# Designing a minibinder for a GxxExxY protein

A phenylalanine projects from a helix of the target, next to a strand whose backbone is available for pairing. This site belongs to a GxxExxY protein from the Parcubacteria group, and its partner here is a 75-residue minibinder. Every structure, and every gain, loss or tie described below, is a computational estimate rather than a measurement.

Target sequence: MESGIQPNQLPQKQSQKEIIYKELSFKIVGVLFSVHNELGRFEKEKRYSDLTELKLGEANLQYRRELNIGSNANIADFIIENLILLELKAKPSILKEDFRQIQNYLQKSQLKLGIIANFRNRYLKPVRIIRINKFKQ

Starting binder: MEFTPEMVLKVLKALAIKFGFDDASDIEELIDFFKEMGIKTIAVFPSDDENTANALITYEENGEEKEKEIEVKLN

Predicted structure:
Amino acid sequence: MESGIQPNQLPQKQSQKEIIYKELSFKIVGVLFSVHNELGRFEKEKRYSDLTELKLGEANLQYRRELNIGSNANIADFIIENLILLELKAKPSILKEDFRQIQNYLQKSQLKLGIIANFRNRYLKPVRIIRINKFKQ
Amino acid sequence: MEFTPEMVLKVLKALAIKFGFDDASDIEELIDFFKEMGIKTIAVFPSDDENTANALITYEENGEEKEKEIEVKLN
């Protein structure tokens, strides 16, 4: 039962998950910064995705690319280590619809964390999206 | 702004305070609070201003999924 979890038991589980998130998230963000530094900010989205894929492989991270989540219109750029959903953008600004897309992807995939990054930004600023509640399928 | 678990926790705490919950001692209590409020997802935005951040929440109200953007102060 979800609401019955004791608080003093939860911090131990959280600490382990935070460590895993920190390490994996750090590696992913490192890849993204490396891609941004190498290509700059004015390339096409596919160019960033292609190099990101190469660098994920070089970092020995497992990934699936362009994964259908539900319908044909719901294609995630990457799912990394079956834990983190990653979306790459190369446009003037990230729109609210982009966040709704990631939120929907997290619900359908049952993943707890998504990251979206826009390579058009002068400074890369990844956004973290956290799934709090599950929807029924 | 650093994209770290510590930064996300700080934003979630500030958001919870906006909703009247300032007693959380860890992230699981925050998640439980947001669950009880019917929040489905929270997107945490880094800001150029290190003293503020934005959260986009999705939630359910009367059976309908809705969204709201909320600015929080981090200092």

The binder's first strand pairs with the target's backbone from R128 to N133. Binder F45 and L56 lean against that phenylalanine, target F99, while the binder's first helix meets target R128 and I130. Each variant is built on, and compared with, the best design so far: the incumbent.

## K40→L

Q: What does K40→L do to the predicted strength of the complex?

A: It strengthens it, and the change is kept. Position 40, on the binder's first strand, retains its backbone hydrogen bonds to target I132 and N133 and its contact with F135, but no longer rests against N133. Binder I39 trades a hydrogen bond to target N133 for packing against I132. Leucine plausibly suits these nonpolar neighbors better than a charged lysine does.

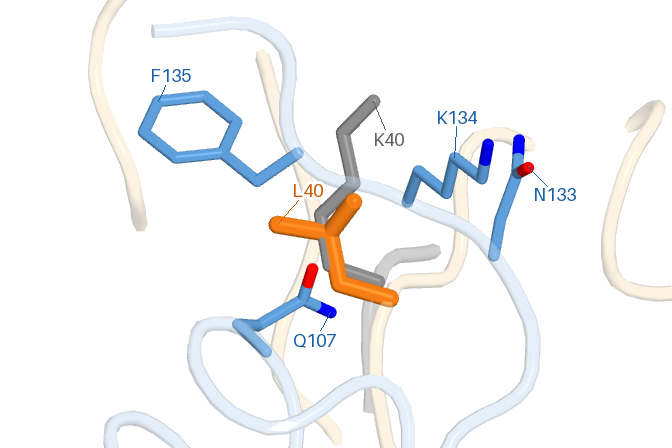
K40→L near target N133 and F135, with the old side chain gray, the new one orange and target residues blue. These views use one predicted model apiece and draw its polar contacts as dashes; the text counts only contacts that most of the models share.

## I27→A and L40→K

Q: What is the predicted binding consequence of I27→A with L40→K?

A: Decline. Position 27, in the binder's second helix, only grazes target K17 either way. With lysine back at 40, binder I39 leaves target I132 and bonds to N133 again. That reversal probably explains at least part of the loss; the alanine's share is unknown.

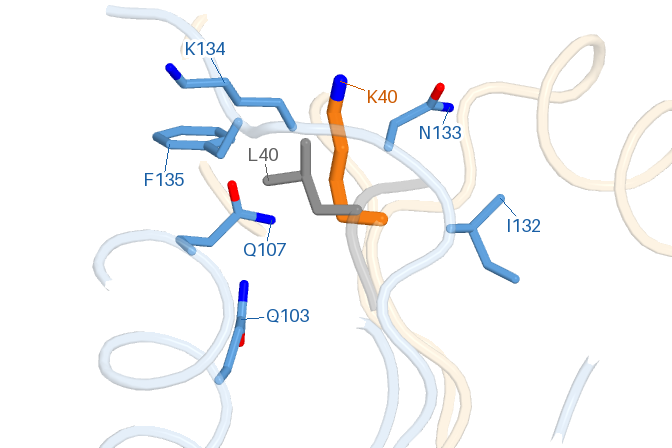
L40→K beside target I132, N133 and F135.

## L40→N

Q: Could you tell me whether L40→N is likely to hurt the interaction?

A: Yes, it is predicted to hurt. Asparagine preserves the strand pairing and the contact with target F135, and polar bonds form elsewhere. Yet binder I39 again loses target I132, suggesting that nonpolar packing here is worth more than those bonds.

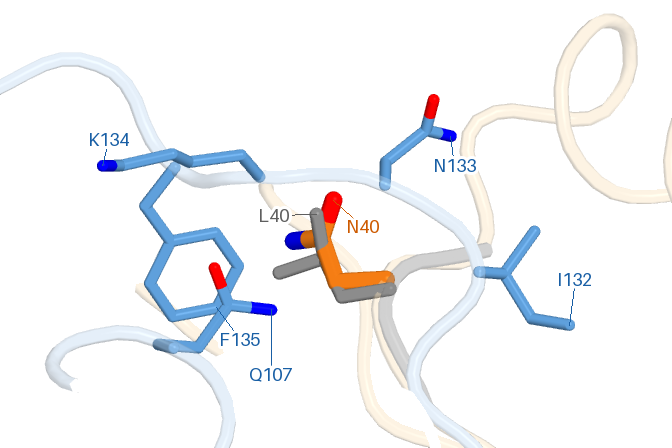
L40→N near target I132, N133 and F135.

## E28→D and V44→I

Q: How do E28→D and V44→I affect the modelled strength of the complex?

A: They strengthen it, and both join the incumbent. In the binder's second helix, D28 touches target Q16, whereas the glutamate had no lasting partner. On the first strand, I44 keeps valine's backbone bonding to target R128 and is likewise β-branched, a shape that suits strands. Neither change can be credited alone.

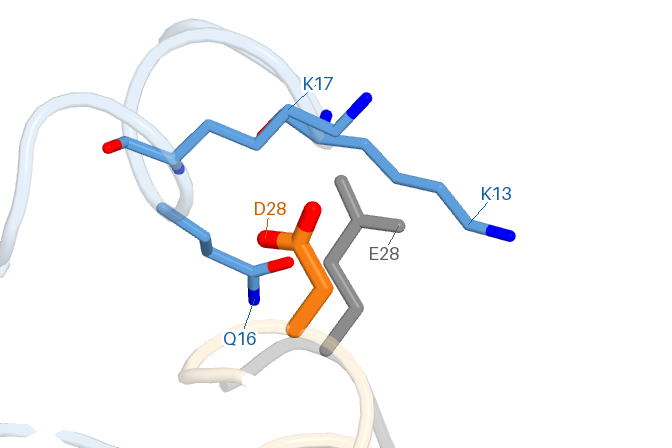
E28→D with target K13, Q16 and K17.

## A43→L

Q: What verdict describes the computed effect of A43→L on binding?

A: Decline. Alanine, midway along the binder's first strand, touches target I129; leucine also reaches F99 and Q103. More contact need not mean a better fit, and the larger side chain may crowd the space between strand and target helix.

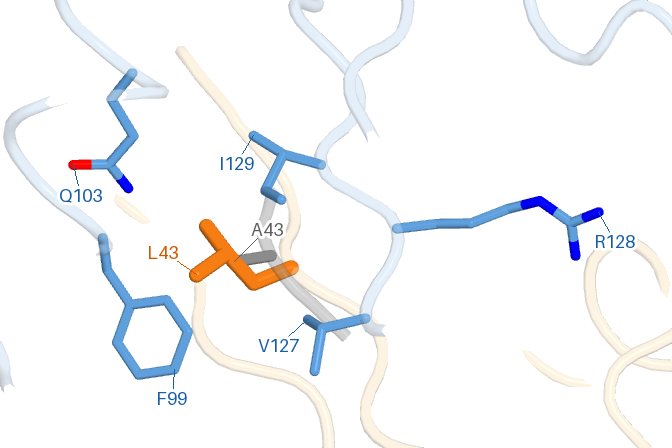
A43→L among target F99, Q103 and I129.

## I31→Y and E65→P

Q: Are I31→Y and E65→P likely to harm the interaction?

A: No, predicted binding stays about the same, and neither is kept. In the binder's second helix, I31 just brushes target I132, while tyrosine lies against I19 and I132 and hydrogen-bonds to the R131 backbone. On the third strand, proline keeps glutamate's contact with target F135. Proline fits strands poorly, so a gain and a cost could be cancelling.

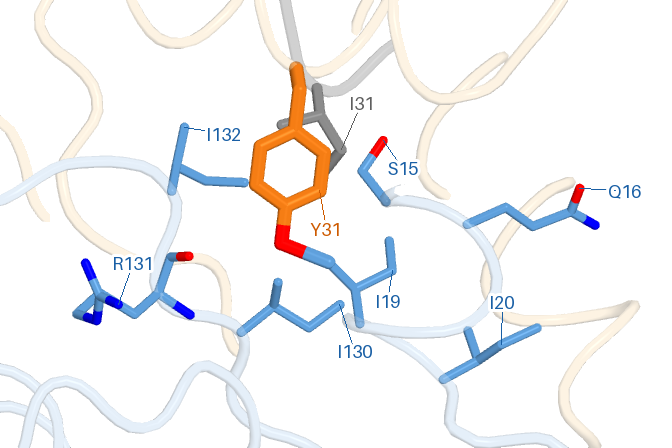
I31→Y near target I19, R131 and I132.

## L12→I and L40→M

Q: What do L12→I and L40→M do to the complex's predicted strength?

A: They weaken it. Both keep their partners: target I130 for position 12 in the binder's first helix, and I132, N133 and F135 for position 40. However, binder I39, T41 and A43 lose their packing against target I132, R131 and I129, respectively. Side-chain shape may matter as well as hydrophobicity, though either change could be responsible.

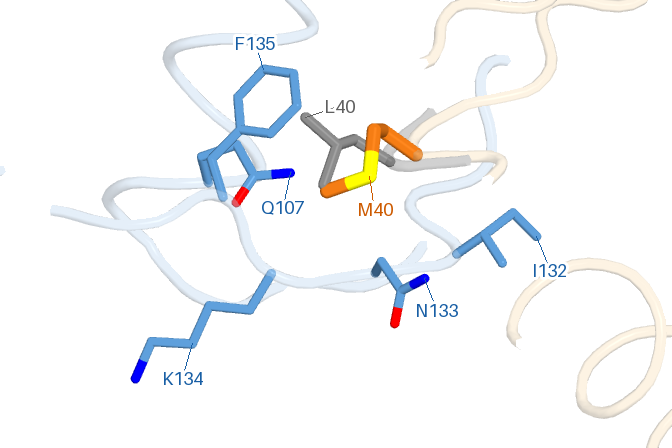
L40→M beside target I132, N133 and F135.

## A43→Y

Q: Briefly, what is the predicted binding consequence of A43→Y?

A: A steep decline. Tyrosine keeps target I129, adds contact with F99, and hydrogen-bonds to Q103 and the F99 backbone. Farther along, binder K35 and I39 lose target I132, and binder E60 loses target F135. As with leucine, bulk here seems to disturb how the binder sits.

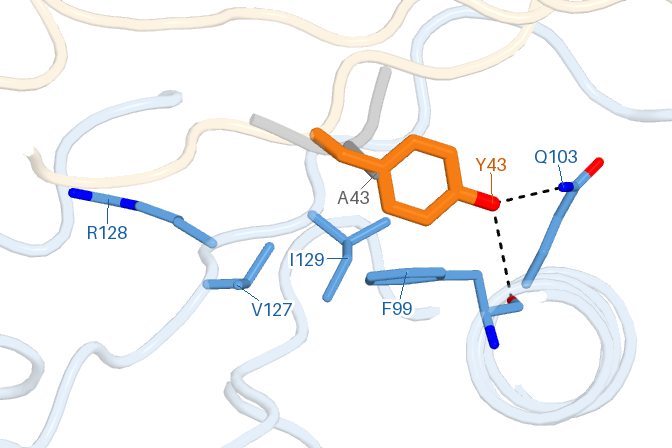
A43→Y among target F99, Q103 and I129.

## L12→N and E69→K

Q: Would you expect L12→N with E69→K to hurt the interaction?

A: Yes, predicted binding is far worse, and the model cannot place the binder reliably. In the incumbent, L12 rests against target I130, and E69 on the third strand forms a salt bridge with target K96. Asparagine makes the first contact polar and lysine would bring like charges together, so either could be to blame.

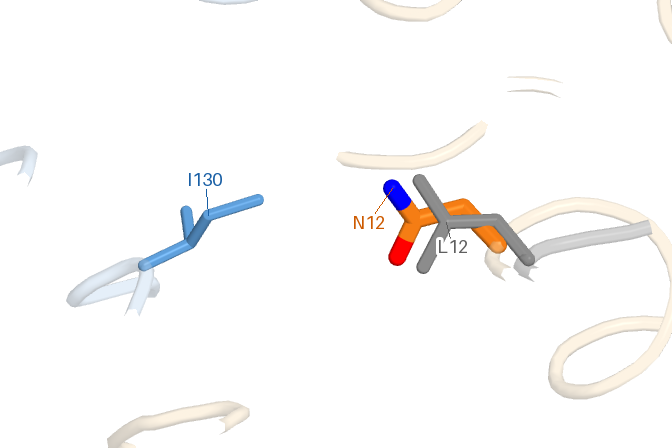
L12→N with target I130.

## I31→R

Q: What happens to the computed strength of the complex with I31→R?

A: It weakens. Arginine replaces a faint contact with target I132 by a hydrogen bond to the R131 backbone, and binder K35 loses I132 too. Tyrosine made a similar bond but added nonpolar packing, which hints that the bond alone is insufficient.

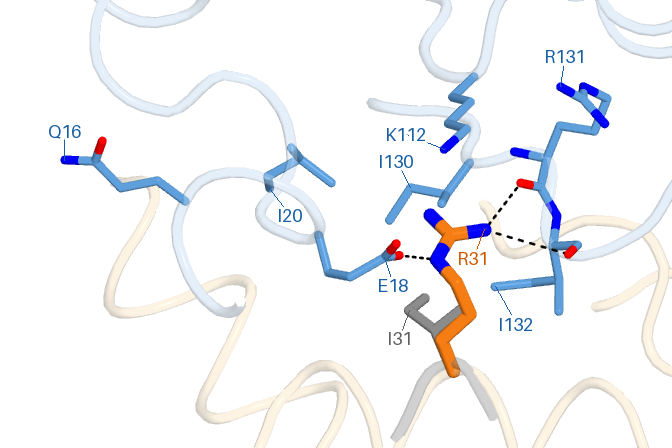
I31→R near target R131 and I132.

## V8→Y

Q: What effect on binding is predicted for V8→Y?

A: None, or close to it, so valine stays. In the binder's first helix, valine touches target R128. Tyrosine extends to I130 as well, but binder L12 loses that same partner, so one contact appears simply to replace another.

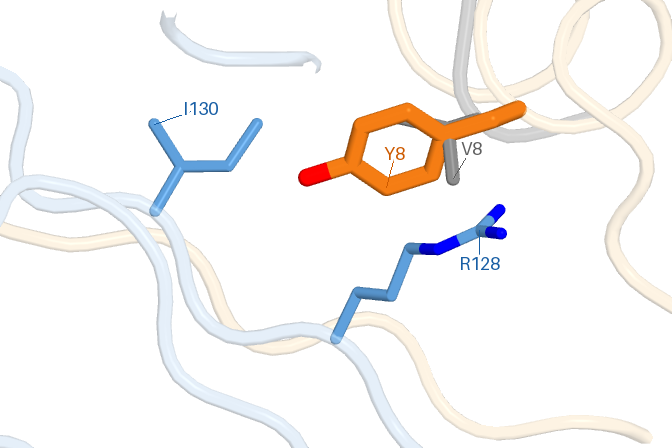
V8→Y beside target R128 and I130.

## F45→W

Q: Could you say whether F45→W is likely to hurt the interaction?

A: No, it is predicted to help greatly, and this variant becomes the incumbent. At the end of the binder's first strand, tryptophan meets the same target residues, F99 and V127, and its broader ring probably covers them more fully. Binder E2, P5 and A43 also gain target F33, F26 and F99, respectively. The losses include the salt bridge from binder E6 to target K22.

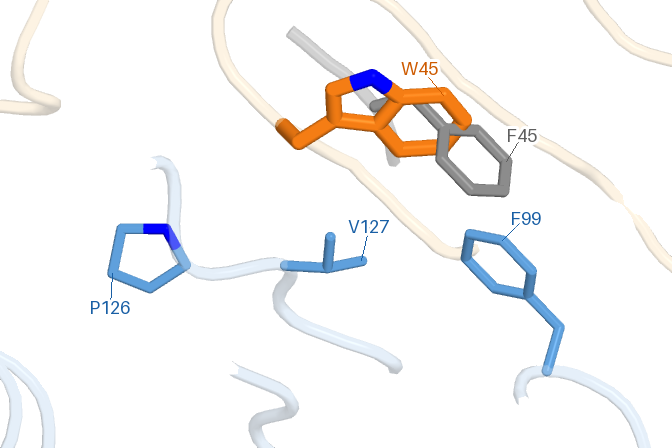
F45→W against target F99 and V127.

## P5→S and L9→V

Q: What do P5→S and L9→V do to the modelled strength of the complex?

A: They weaken it. Proline, just before the binder's first helix, touches target K22 and F26; serine keeps only K22. Within that helix, V9 reaches target I20, whereas leucine had no regular partner. Losing the aromatic contact may be the cost, but this variant cannot separate the changes.

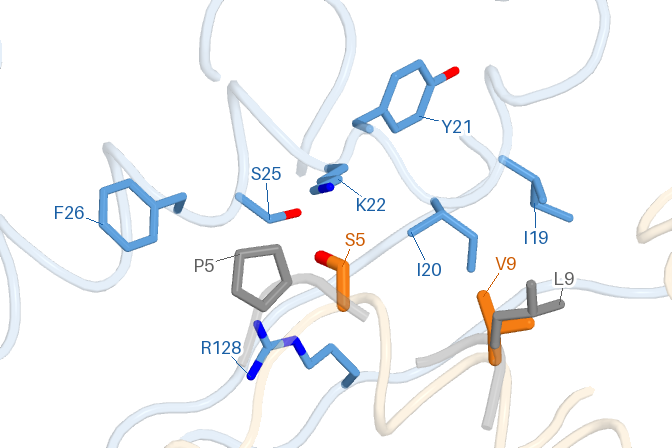
P5→S and L9→V near target I20, K22 and F26.

## I27→L

Q: Which word sums up the expected binding consequence of I27→L?

A: Decline. Isoleucine in the binder's second helix now lies against target Q16. Leucine shifts to E18, touching it and making a backbone hydrogen bond. These contacts do not clearly explain the loss.

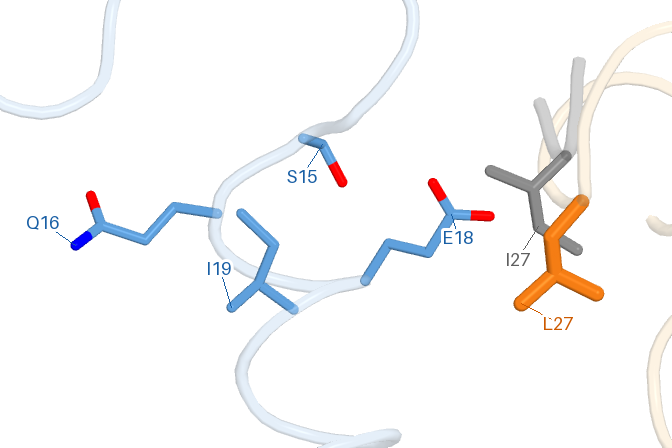
I27→L near target Q16 and E18.

## E6→L

Q: Is E6→L likely to damage the interaction?

A: No, predicted binding hardly moves, and the change is dropped. Glutamate at the start of the binder's first helix only skims target K22, and leucine finds no lasting partner. There seems to be little here to lose.

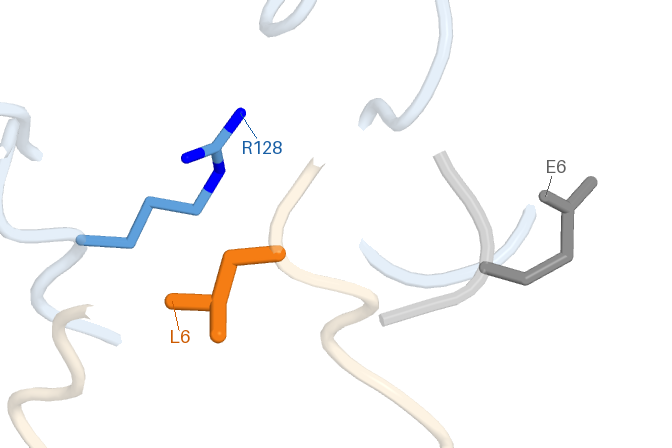
E6→L with target R128, the old binder laid onto the new pose.

## P5→S

Q: What does P5→S alone do to the predicted strength of the complex?

A: It weakens it. Serine again keeps target K22 but loses F26, and a new backbone hydrogen bond from binder F3 to target R128 does not make up the difference. Proline's rigid, nonpolar ring probably suits the aromatic surface better than a small polar side chain.

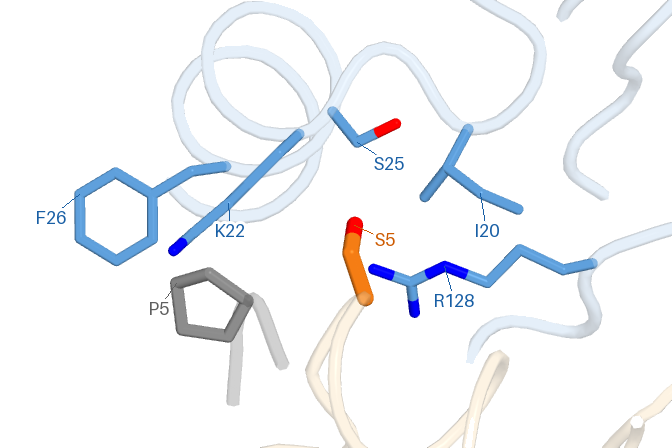
P5→S beside target K22 and F26.

## E6→D

Q: In short, what binding consequence is computed for E6→D?

A: Essentially none, so glutamate stays. Aspartate turns the faint contact with target K22 into a salt bridge. Such pairs often add little when exposed to water, which would fit the similar outcome with leucine.

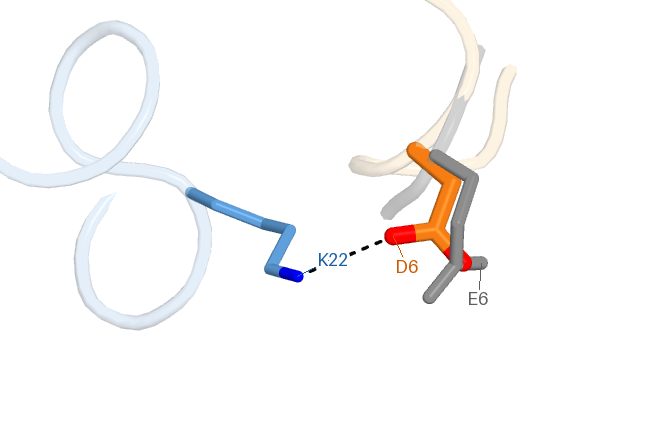
E6→D with target K22.

## T41→S

Q: Could you tell me whether T41→S is likely to hurt the interaction?

A: No, it is predicted to stay much the same, and the incumbent stands. On the binder's first strand, serine keeps the hydrogen bond to target Q103 but trades packing there for contact with F135. Threonine's methyl group appears dispensable.

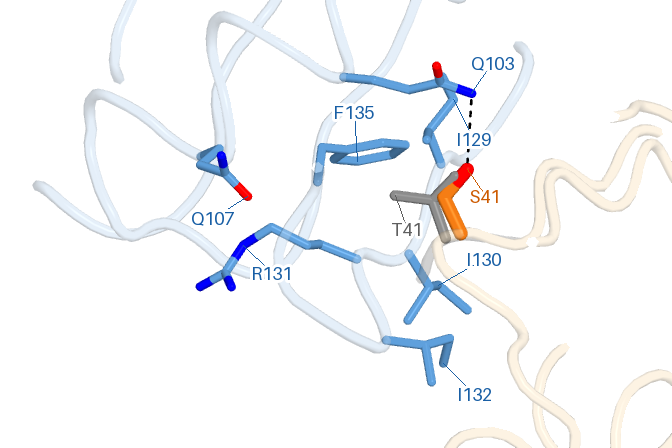
T41→S near target Q103 and F135.

## The resulting design

The best design carries K40→L, E28→D, V44→I and F45→W. Its predicted binding is far better than the start's, and its interface is modelled with confidence.

Final binder: MEFTPEMVLKVLKALAIKFGFDDASDIDELIDFFKEMGILTIAIWPSDDENTANALITYEENGEEKEKEIEVKLN

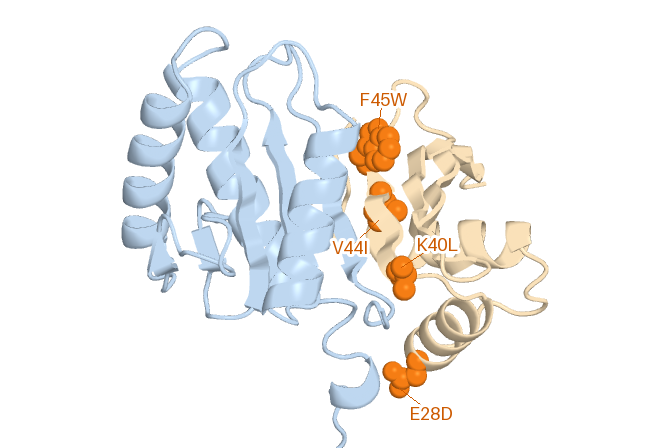
The whole final complex, with the target pale blue, the binder pale orange and side chains that differ from the start as orange spheres.

## What this target wants

The predictions favor a binder strand whose positions 40, 42 and 44 pair with the target backbone between R128 and N133. Along it, they prefer leucine at 40, a small alanine at 43 and, above all, tryptophan at 45 against target F99 and V127. Either threonine or serine at 41 can bond to target Q103.

Around that strand, the favored design sets binder P5 against target F26, binder L12 against target I130, binder I27 against target Q16, and binder I39 against target I132. D28 and I44 are supported only as a pair, while binder positions 6 and 8 tolerate the changes tried.

The predictions argue against bulk at binder position 43, lysine or asparagine at 40, serine at 5, leucine at 27, arginine at 31, and L12→N combined with E69→K. Overall, they favor well-fitted nonpolar packing over extra hydrogen bonds or salt bridges.